# Mutational analysis of an antibody Fv against a DUF3194 domain-containing protein

The target is a DUF3194 domain-containing protein from the TACK group.

Target sequence: METVEDIGLPELTSEQIEELCSVAEEAARKHVLSKVSPKRIESLNISVETEGTKPVTITVDVEVSLSPIMKNFNVEKLADEAVKEAFSSVEKYLRELKCQSEK

Starting Fv, numbered sequentially along each chain: VH: EVQLQQSGPELVKPGASVKMSCKASGYIYKGDIIHWVKQKPGQGLEWIGYIFLFQGLAKYNEKFKGKATLTSDKSSSTAYMELSSLTSEDSAVYYCARYNIHVYWGQGTLVTVSA VL: DIVMTQSPATLSVTPGDRVSLSCRASQSIDEYLHWYRQKSHESPRLLIKYADERESGIPSRFSGSGSGSDFTLSINSVEPEDVGVYYCQNALTRVLTFGSGTKLEIK

Folding the sequences together gives this model.
């Protein structure tokens, strides 16, 4: 679980919040799939929640369960990396919105 | 295992709206996503959008913005789709699908728009 | 959006034939390709996931191959119950895109 700090953006619309959550979920999912074949994944649960609009608080939770054949794989590290990728993508999206609103 | 039960067929008039449901049962994850797919008679499969079942956040195929509205009720693990301003082009079977590492499809809801 | 192109549009065969159905993605989707069969008045049924992994309960005559942008579904001995429309589907992105389908008919 991680929270995004306010970076001085205008109040987000509900459509922007939906896109933000989609961006975060997709980034986390892509990261996991870039490291582990989907054929070796038994479950992948990525949840993204938001609170507020200025500031927006974003909570990302990633749970991964792998095939027993992957017994030595560091699943906790994979999940932590996926969360970091999600927040990296959120920051990029927010910066792009900030550039647009300042035009 | 996850099962998706969709609401029954609908016969509706042009200009009206219809709301259909997709109830998920079995093991449900907090991050579960329900997709909606349209299929006109004798035609292929067309993606409408998806919704996070518990968060209620939706993403739409641009083609269906203004036509389809996705909602959910997390207490009943049910996703809903409402189609507005119905025309004959909306006559189709509408499927819901749970899409994660595993894929599950509902049985479809037939919507017939008839004057 | 990733465009999925299927060929042929229709395939008329005799029971026992070996057939191959083609699917091409407009950009690489690695191994993230699903195959479905849809019989009349039924929901799509998943046959092959992730290009080559047969879904539980699917007969061994079905197999998938390919990666990147070119994929093939093979049926090594067609049976009458295999009549239906076969769809490929991009599984890489959250935006689901489907091929236009290949209709399999028995002569």
């Amino acid at each position: 679980m991680e929270t995004v700090e306010d970076i001085g953006l205008p109040e987000l619309t509900s459509e922007q919040i939906e896109e933000l959550c989609s961006v975060a979920e997709e980034a986390a999912r892509k990261h996991v799939l870039s490291k582990v074949s989907p054929k070796r994944i038994e479950s992948l649960n990525i949840s993204v929640e938001t609170e507020g609009t200025k500031p927006v608080t974003i909570t990302v939770d990633v749970e991964v369960s792998l095939s027993p054949i992957m017994k030595n794989f560091n699943v906790e590290k994979l999940a932590d990396e996926a969360v970091k990728e999600a927040f990296s993508s959120v920051e990029k999206y927010l910066r792009e919105l900030k550039c647009q609103s300042e035009k | 295992e996850v099962q998706l039960q969709q609401s029954g067929p609908e016969l509706v008039k042009p200009g009206a709206s219809v709301k259909m449901s997709c109830k998920a049962s079995g093991y449900i994850y907090k991050g579960d996503i329900i997709h909606w797919v349209k299929q006109k008679p004798g035609q292929g499969l067309e993606w409408i959008g998806y919704i996070f079942l518990f968060q209620g956040l939706a993403k739409y195929n641009e083609k269906f913005k203004g036509k389809a509205t996705l909602t959910s009720d997390k207490s009943s693990s049910t996703a809903y789709m409402e189609l507005s301003s119905l025309t004959s082009e909306d006559s189709a079977v509408y499927y819901c699908a749970r899409y994660n590492i595993h894929v599950y499809w509902g049985q479809g809801t037939l919507v017939t728009v008839s004057a | 959006d990733i465009v999925m192109t299927q060929s042929p549009a229709t395939l008329s065969v005799t029971p026992g034939d070996r057939v191959s159905l083609s699917c091409r993605a407009s950009q690489s989707i690695d191994e993230y390709l699903h195959w479905y069969r849809q019989k009349s008045h039924e929901s799509p049924r998943l046959l092959i996931k992730y290009a080559d992994e047969r879904e539980s309960g699917i007969p061994s005559r079905f197999s998938g191959s390919g990666s990147g942008s070119d994929f093939t579904l093979s049926i090594n001995s067609v049976e009458p119950e295999d009549v239906g429309v076969y769809y490929c589907q991009n599984a890489l992105t959250r935006v689901l895109t489907f091929g236009s389908g290949t209709k399999l008919e028995i002569k």

All structures and binding outcomes here are computed, and none has been measured.

## 1. Heavy-chain p.Lys30Asn and p.Tyr50Thr, light-chain p.Arg94Tyr

Predicted affinity following heavy-chain p.Lys30Asn and p.Tyr50Thr with light-chain p.Arg94Tyr turns out far lower. In the starting design, heavy-chain Lys30 and light-chain Arg94 form salt bridges with target Asp61 and Glu25, respectively, and heavy-chain Tyr50 hydrogen-bonds to target Ser22. The candidate cannot be placed reliably on the target, plausibly because it gives up these polar anchors together.

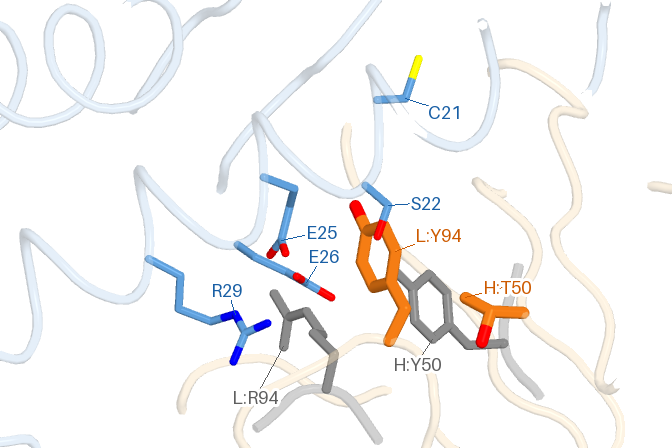
Light-chain p.Arg94Tyr and heavy-chain p.Tyr50Thr near target Ser22, Glu25 and Arg29, with old side chains gray, new ones orange and target residues blue. In every panel, a dashed line is a polar contact in that particular model; the text counts only contacts that most of the models share.

## 2. Heavy-chain p.Gly31Phe

When heavy-chain p.Gly31Phe is applied in CDR-H1, modelled contact with the target weakens sharply. The glycine hydrogen-bonds through its backbone to Asn45 on a target strand, whereas the candidate has no dependable bound arrangement. So close an approach may leave no room for a ring.

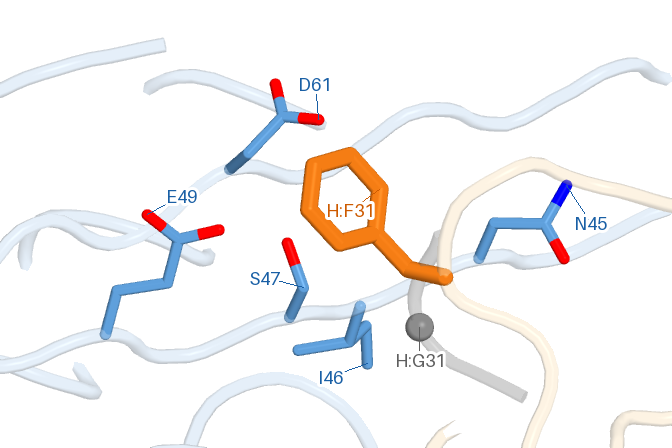
Heavy-chain p.Gly31Phe near target Asn45, Ile46 and Ser47.

## 3. Heavy-chain p.Ile33Trp and p.Lys59Asn, light-chain p.Asp52Ser

Together, heavy-chain p.Ile33Trp and p.Lys59Asn and light-chain p.Asp52Ser weaken the predicted interaction. Heavy-chain residue 59 trades a salt bridge with target Glu19 for simple contact with Glu18, and light-chain residue 52 loses its bridge to target Lys39. Heavy-chain Trp33 only grazes target Glu25, while heavy-chain Leu57 leaves target Cys21. The small gains apparently fail to offset the losses, though no single mutation can be blamed.

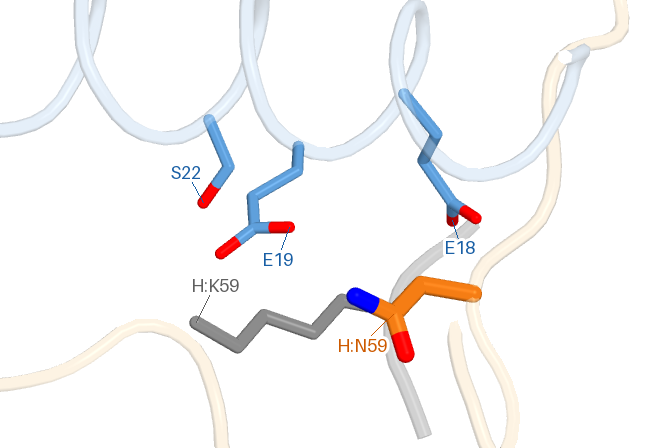
Heavy-chain p.Lys59Asn near target Glu18, Glu19 and Ser22.

## 4. Heavy-chain p.Tyr29Phe, p.Tyr50Ile and p.His102Trp

Computed affinity after heavy-chain p.Tyr29Phe, p.Tyr50Ile and p.His102Trp is much lower. Originally, Tyr29 rests against target Ser43 and Asn45, Tyr50 bonds to target Ser22, and His102 in CDR-H3 bonds to the backbone of target Glu42. Each replacement removes or repositions a hydrogen-bonding group, but without a reliable model of the complex their effects remain unresolved.

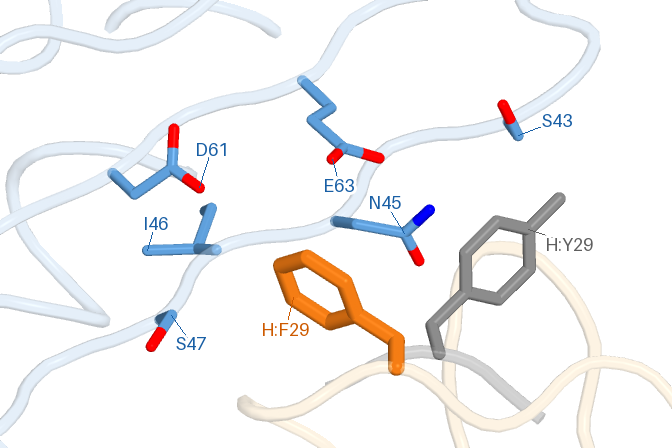
Heavy-chain p.Tyr29Phe near target Ser43 and Asn45.

## 5. Heavy-chain p.Tyr50Val and p.Leu57Ile

With heavy-chain p.Tyr50Val and p.Leu57Ile in CDR-H2, binding is expected to weaken. Ile57 keeps the contact with target Cys21 and adds Glu18, but Val50, short and lacking a hydroxyl, loses the hydrogen bond to target Ser22. Every candidate replacing this tyrosine has fared worse, which suggests that it matters, although none changes it alone.

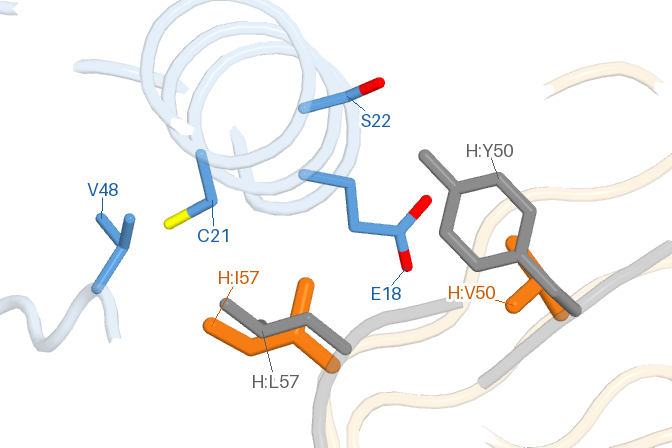
Heavy-chain p.Leu57Ile and p.Tyr50Val near target Glu18, Cys21 and Ser22.

## 6. Light-chain p.Tyr32Leu, p.Glu53Leu and p.Leu96Thr

The combination of light-chain p.Tyr32Leu, p.Glu53Leu and p.Leu96Thr strengthens the predicted interaction and becomes the parent sequence. Leu32 retains target Leu33 but lets go of Pro38, Leu53 lies against target Lys39 as the glutamate did, and residue 96 stays clear of the target. Leucine may suit these nonpolar surfaces, including the lysine's hydrocarbon stem, but the contacts do not establish the source of the gain.

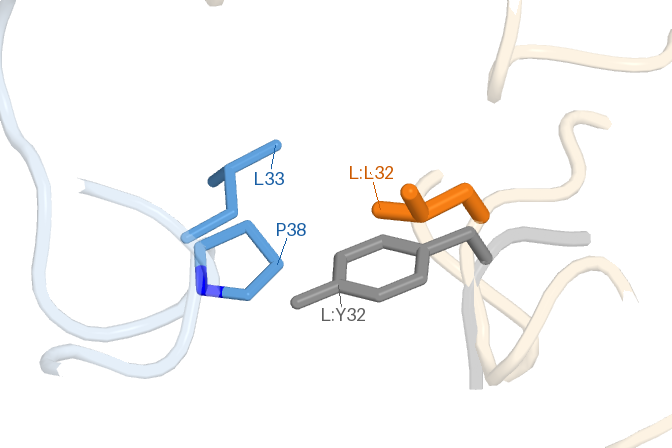
Light-chain p.Tyr32Leu near target Leu33 and Pro38.

## 7. Light-chain p.Thr93Ser

Predicted affinity following light-chain p.Thr93Ser is essentially unchanged, and the parent sequence stands. This CDR-L3 threonine skims target Glu26 and Arg29, and the serine skims only Glu26, so the missing methyl group seems to contribute little.

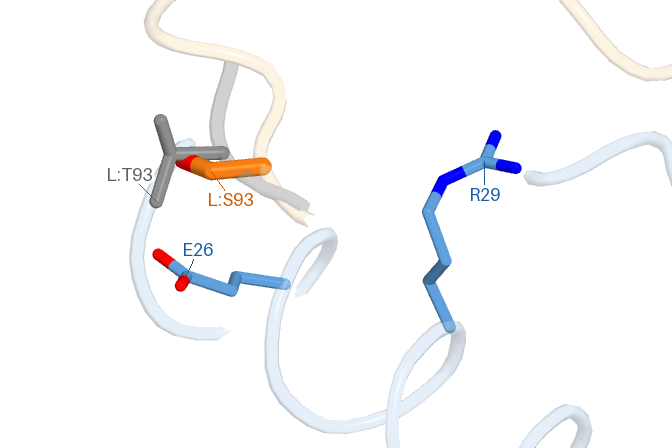
Light-chain p.Thr93Ser near target Glu26 and Arg29.

## 8. Heavy-chain p.Gly31Asp

When heavy-chain p.Gly31Asp is introduced, modelled binding weakens greatly. In the parent sequence, the glycine now just brushes target Ile46 and Ser47. Aspartate presses against both and against Asn45, and hydrogen-bonds to the Ile46 backbone. The added contact may come at the price of burying a charge or straining the loop.

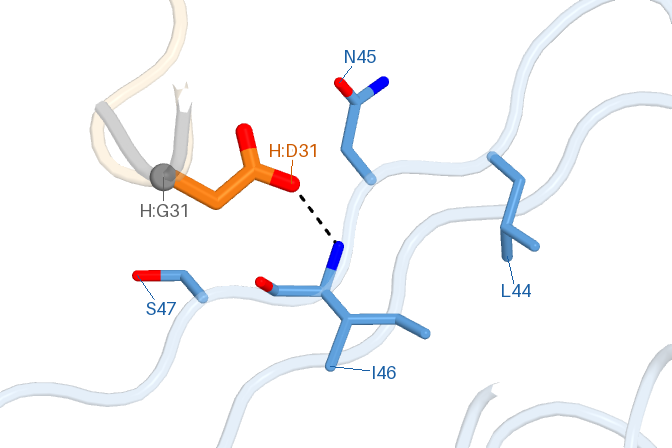
Heavy-chain p.Gly31Asp near target Asn45, Ile46 and Ser47.

## 9. Light-chain p.Asp52Tyr

Light-chain p.Asp52Tyr, in CDR-L2, leaves the predicted interaction much as it was and is not retained. The salt bridge to target Lys39 gives way to a glancing contact with Ser37. Heavy-chain Lys30, Tyr50 and Leu57 pick up target Glu49, Glu18 and Ile17, respectively, while heavy-chain Asn100 loses its bond to the target Leu44 backbone. The bridge thus appears dispensable.

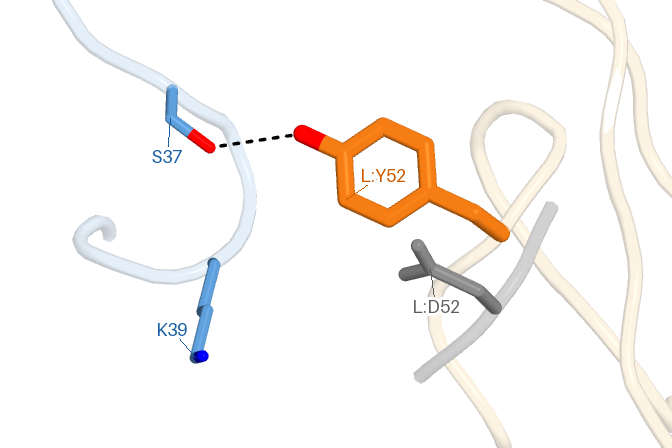
Light-chain p.Asp52Tyr near target Ser37 and Lys39.

## 10. Heavy-chain p.Gly31Gln, light-chain p.Thr93Ser

Computed affinity with heavy-chain p.Gly31Gln and light-chain p.Thr93Ser is far lower. Gln31 extends along target Ile46, Ser47 and Val48 and bonds to the Val48 backbone, while Ser93 loses touch with the target. Because the serine was neutral alone, glutamine is the likely cause. Aromatic, acidic and neutral polar replacements all fare poorly, pointing to a need for glycine's small size or backbone freedom.

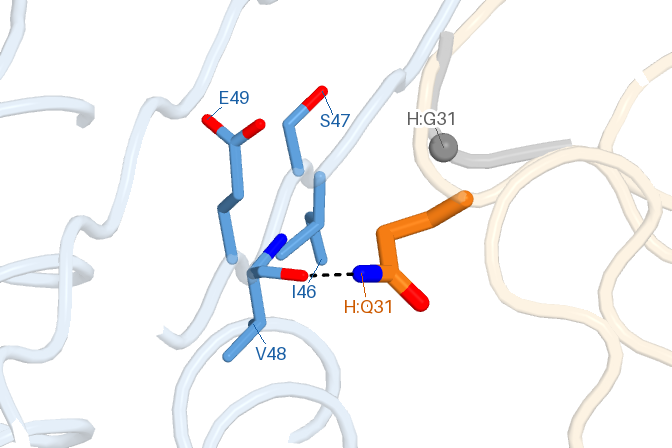
Heavy-chain p.Gly31Gln near target Ile46, Ser47 and Val48.

## 11. Heavy-chain p.Tyr27Leu, light-chain p.Leu53Tyr

Once heavy-chain p.Tyr27Leu and light-chain p.Leu53Tyr are applied, binding is expected to persist about unchanged, so neither is kept. Heavy-chain residue 27 loses a marginal contact with target Asn45, and heavy-chain Lys30 gains a salt bridge to target Glu49. Light-chain Tyr53 lies against target Lys39 as leucine did, suggesting that either shape serves.

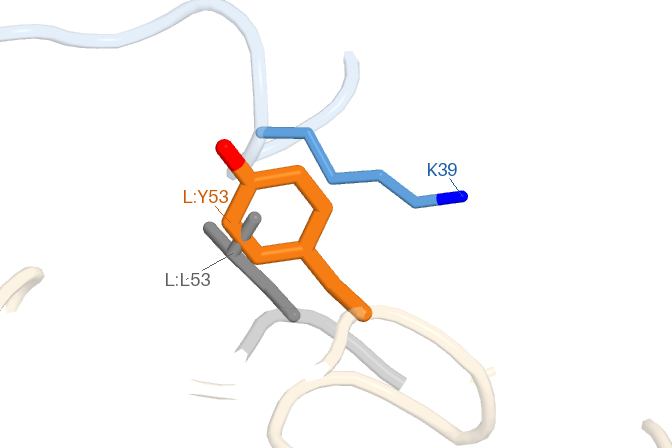
Light-chain p.Leu53Tyr beside target Lys39.

## 12. Heavy-chain p.Phe52Arg

Heavy-chain p.Phe52Arg strengthens the predicted interaction and enters the parent sequence. The CDR-H2 phenylalanine makes no persistent contact, whereas arginine forms salt bridges with target Glu18 and Glu25, lies against Cys21 and hydrogen-bonds to Ser22. These residues share a helical face, whose acidity plausibly rewards a long, positive side chain. Heavy-chain Tyr50 also gains a hydrogen bond to target Glu18, and heavy-chain Lys30 pairs with target Glu49.

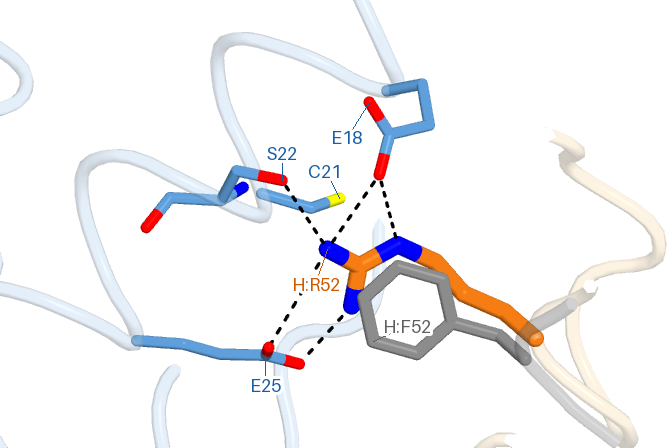
Heavy-chain p.Phe52Arg near target Glu18, Cys21, Ser22 and Glu25.

## 13. Heavy-chain p.Ile33Leu

Predicted affinity following heavy-chain p.Ile33Leu stays about level, and the mutation is not adopted. A faint contact with target Glu25 disappears, as do the hydrogen bonds from heavy-chain Tyr50 and Arg52 to target Ser22. Those bonds therefore seem inessential while the neighbouring glutamates remain engaged.

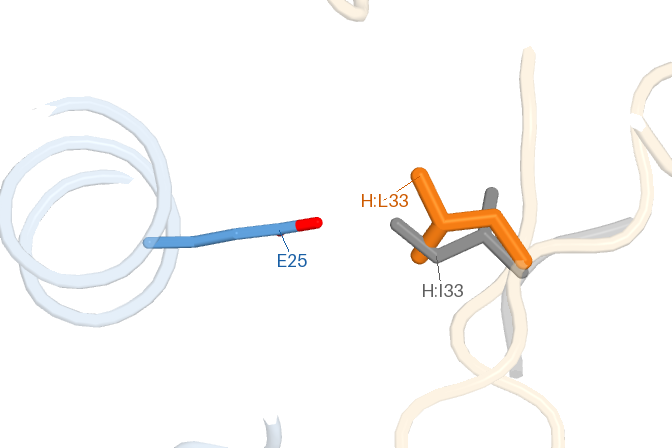
Heavy-chain p.Ile33Leu near target Glu25.

## 14. Heavy-chain p.Tyr27Asp, light-chain p.Leu32Gly and p.Tyr50Arg

When heavy-chain p.Tyr27Asp joins light-chain p.Leu32Gly and p.Tyr50Arg, modelled binding holds roughly steady, and the parent sequence remains. In the heavy chain, residue 27 loses its slight contact with the target and Tyr29 leaves target Glu63. In the light chain, Gly32 cannot reach target Leu33, Arg50 keeps only target Pro38, and Asp52 loses its bridge to target Lys39. New contacts of light-chain Leu53 and Thr93 with target Pro38 and Glu26, respectively, may compensate.

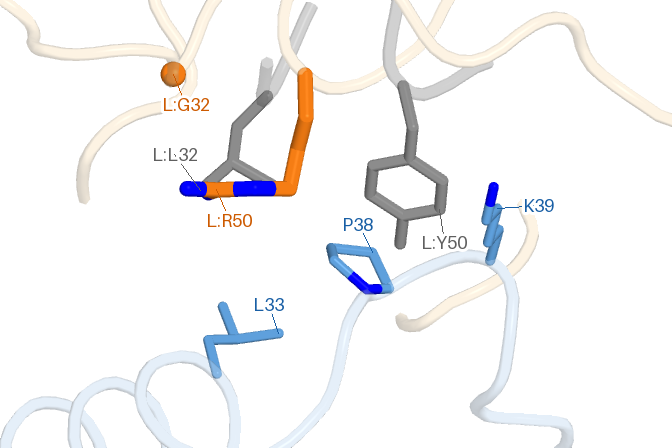
Light-chain p.Tyr50Arg and p.Leu32Gly near target Leu33, Pro38 and Lys39.

## 15. Heavy-chain p.Tyr99Phe, light-chain p.Asp52Trp

Heavy-chain p.Tyr99Phe with light-chain p.Asp52Trp strengthens the predicted interaction, and both are carried forward. Heavy-chain residue 99 has no lasting target contact in either form, and light-chain Trp52 exchanges the bridge to target Lys39 for loose contact with Ser37, Pro38 and Lys39. Heavy-chain Tyr27 gains a hydrogen bond to target Glu63 and heavy-chain Lys59 a salt bridge to target Glu18. Light-chain Thr93 settles against target Glu26, while light-chain Leu32 leaves target Leu33. The benefit may reflect a small repositioning and cannot be assigned to either mutation.

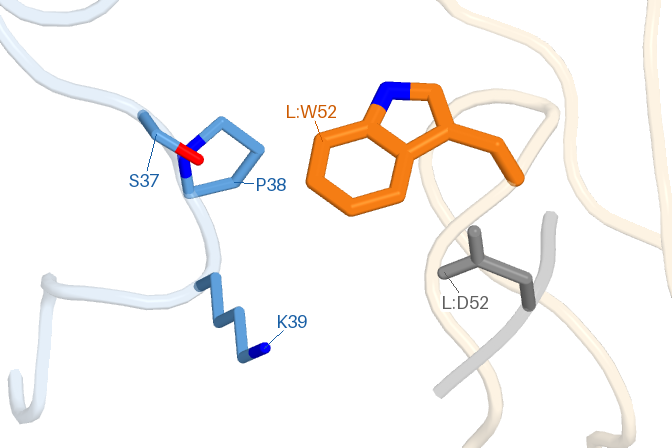
Light-chain p.Asp52Trp near target Ser37, Pro38 and Lys39.

## 16. Heavy-chain p.Val103Ile

Computed affinity after heavy-chain p.Val103Ile is about the same, and the parent sequence is kept. Neither side chain engages the target from this CDR-H3 position, so the extra carbon presumably has little to act on.

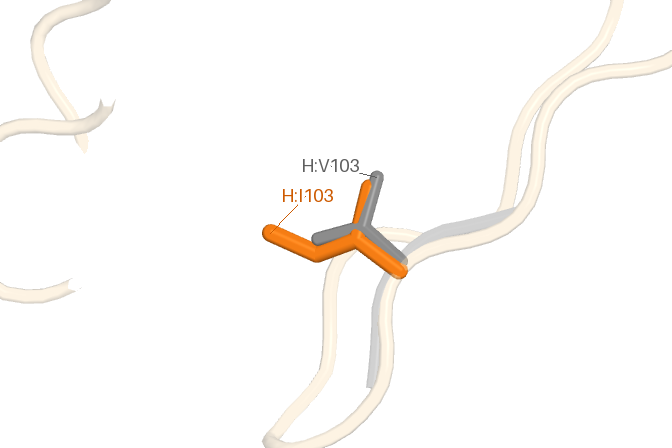
Heavy-chain p.Val103Ile, with no target residue close enough to be drawn.

## 17. Heavy-chain p.Ile33Leu and p.Val103Ile, light-chain p.Asp30Gly

With heavy-chain p.Ile33Leu and p.Val103Ile plus light-chain p.Asp30Gly, binding is expected to change little, and none is retained. Heavy-chain residue 33 still grazes target Glu25, and the other mutated positions remain out of contact. Heavy-chain Lys65 pairs with target Glu15 and light-chain Leu32 regains target Leu33, perhaps balancing the lost bond from heavy-chain Tyr27 to target Glu63.

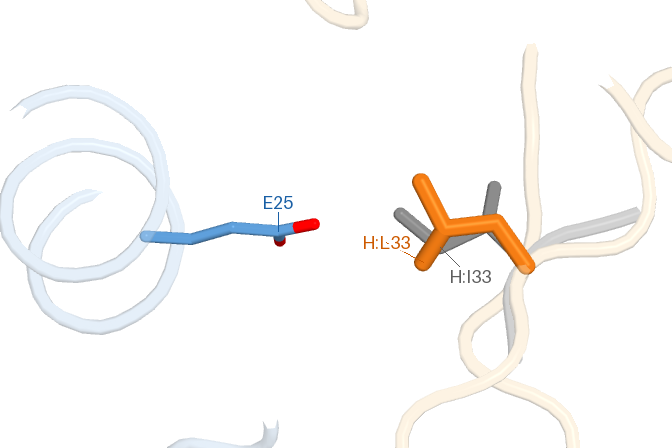
Heavy-chain p.Ile33Leu near target Glu25.

## The final design and what the predictions favor

Candidate 15 is the best overall, with a confidently modelled interface and far stronger predicted binding than the starting Fv. It carries heavy-chain p.Phe52Arg and p.Tyr99Phe, and light-chain p.Tyr32Leu, p.Asp52Trp, p.Glu53Leu and p.Leu96Thr.

Final sequence: VH: EVQLQQSGPELVKPGASVKMSCKASGYIYKGDIIHWVKQKPGQGLEWIGYIRLFQGLAKYNEKFKGKATLTSDKSSSTAYMELSSLTSEDSAVYYCARFNIHVYWGQGTLVTVSA VL: DIVMTQSPATLSVTPGDRVSLSCRASQSIDELLHWYRQKSHESPRLLIKYAWLRESGIPSRFSGSGSGSDFTLSINSVEPEDVGVYYCQNALTRVTTFGSGTKLEIK

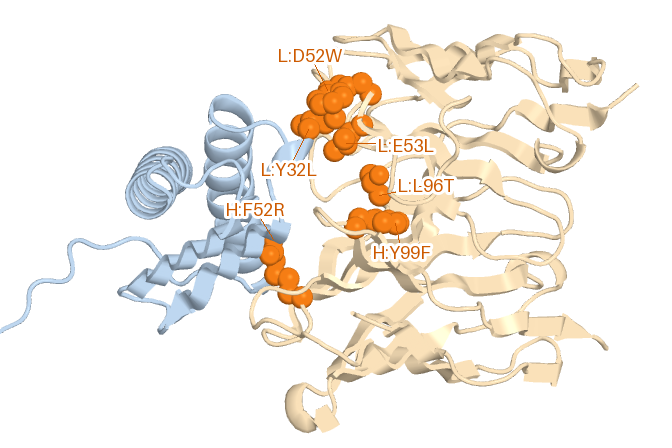
The final complex, with the target pale blue, the binder pale orange and side chains that differ from the start as orange spheres.

The predictions favor long, positive side chains facing the target's acidic helix at Glu18, Glu19 and Glu25. Heavy-chain Arg52 has the clearest support, as the only gain from an isolated mutation. Heavy-chain Lys59 and light-chain Arg94 add salt bridges, although the latter sits near the like charge of target Arg29. Alongside them, heavy-chain Tyr50 supplies a ring and hydroxyl to target Glu18 and Ser22, and heavy-chain Leu57 covers target Ile17 and Glu18.

Along the target's strands, the models favor a close fit around heavy-chain Gly31, with heavy-chain Tyr29 against target Asn45 and Ile46 and heavy-chain Lys30 against target Ser47 and Asp61. Hydrophobic heavy-chain Ile101 meets target Ile41 and Leu44, and heavy-chain His102 hydrogen-bonds to the target Glu42 backbone. Around target Pro38 and Lys39, light-chain positions 50, 52 and 53 accommodate aromatic or aliphatic side chains and appear not to need a salt bridge.

The changes to avoid, on these predictions, are enlarging heavy-chain Gly31, even when that adds contacts, and combinations that shorten heavy-chain Tyr50 or remove the positive charges facing the target's acidic residues.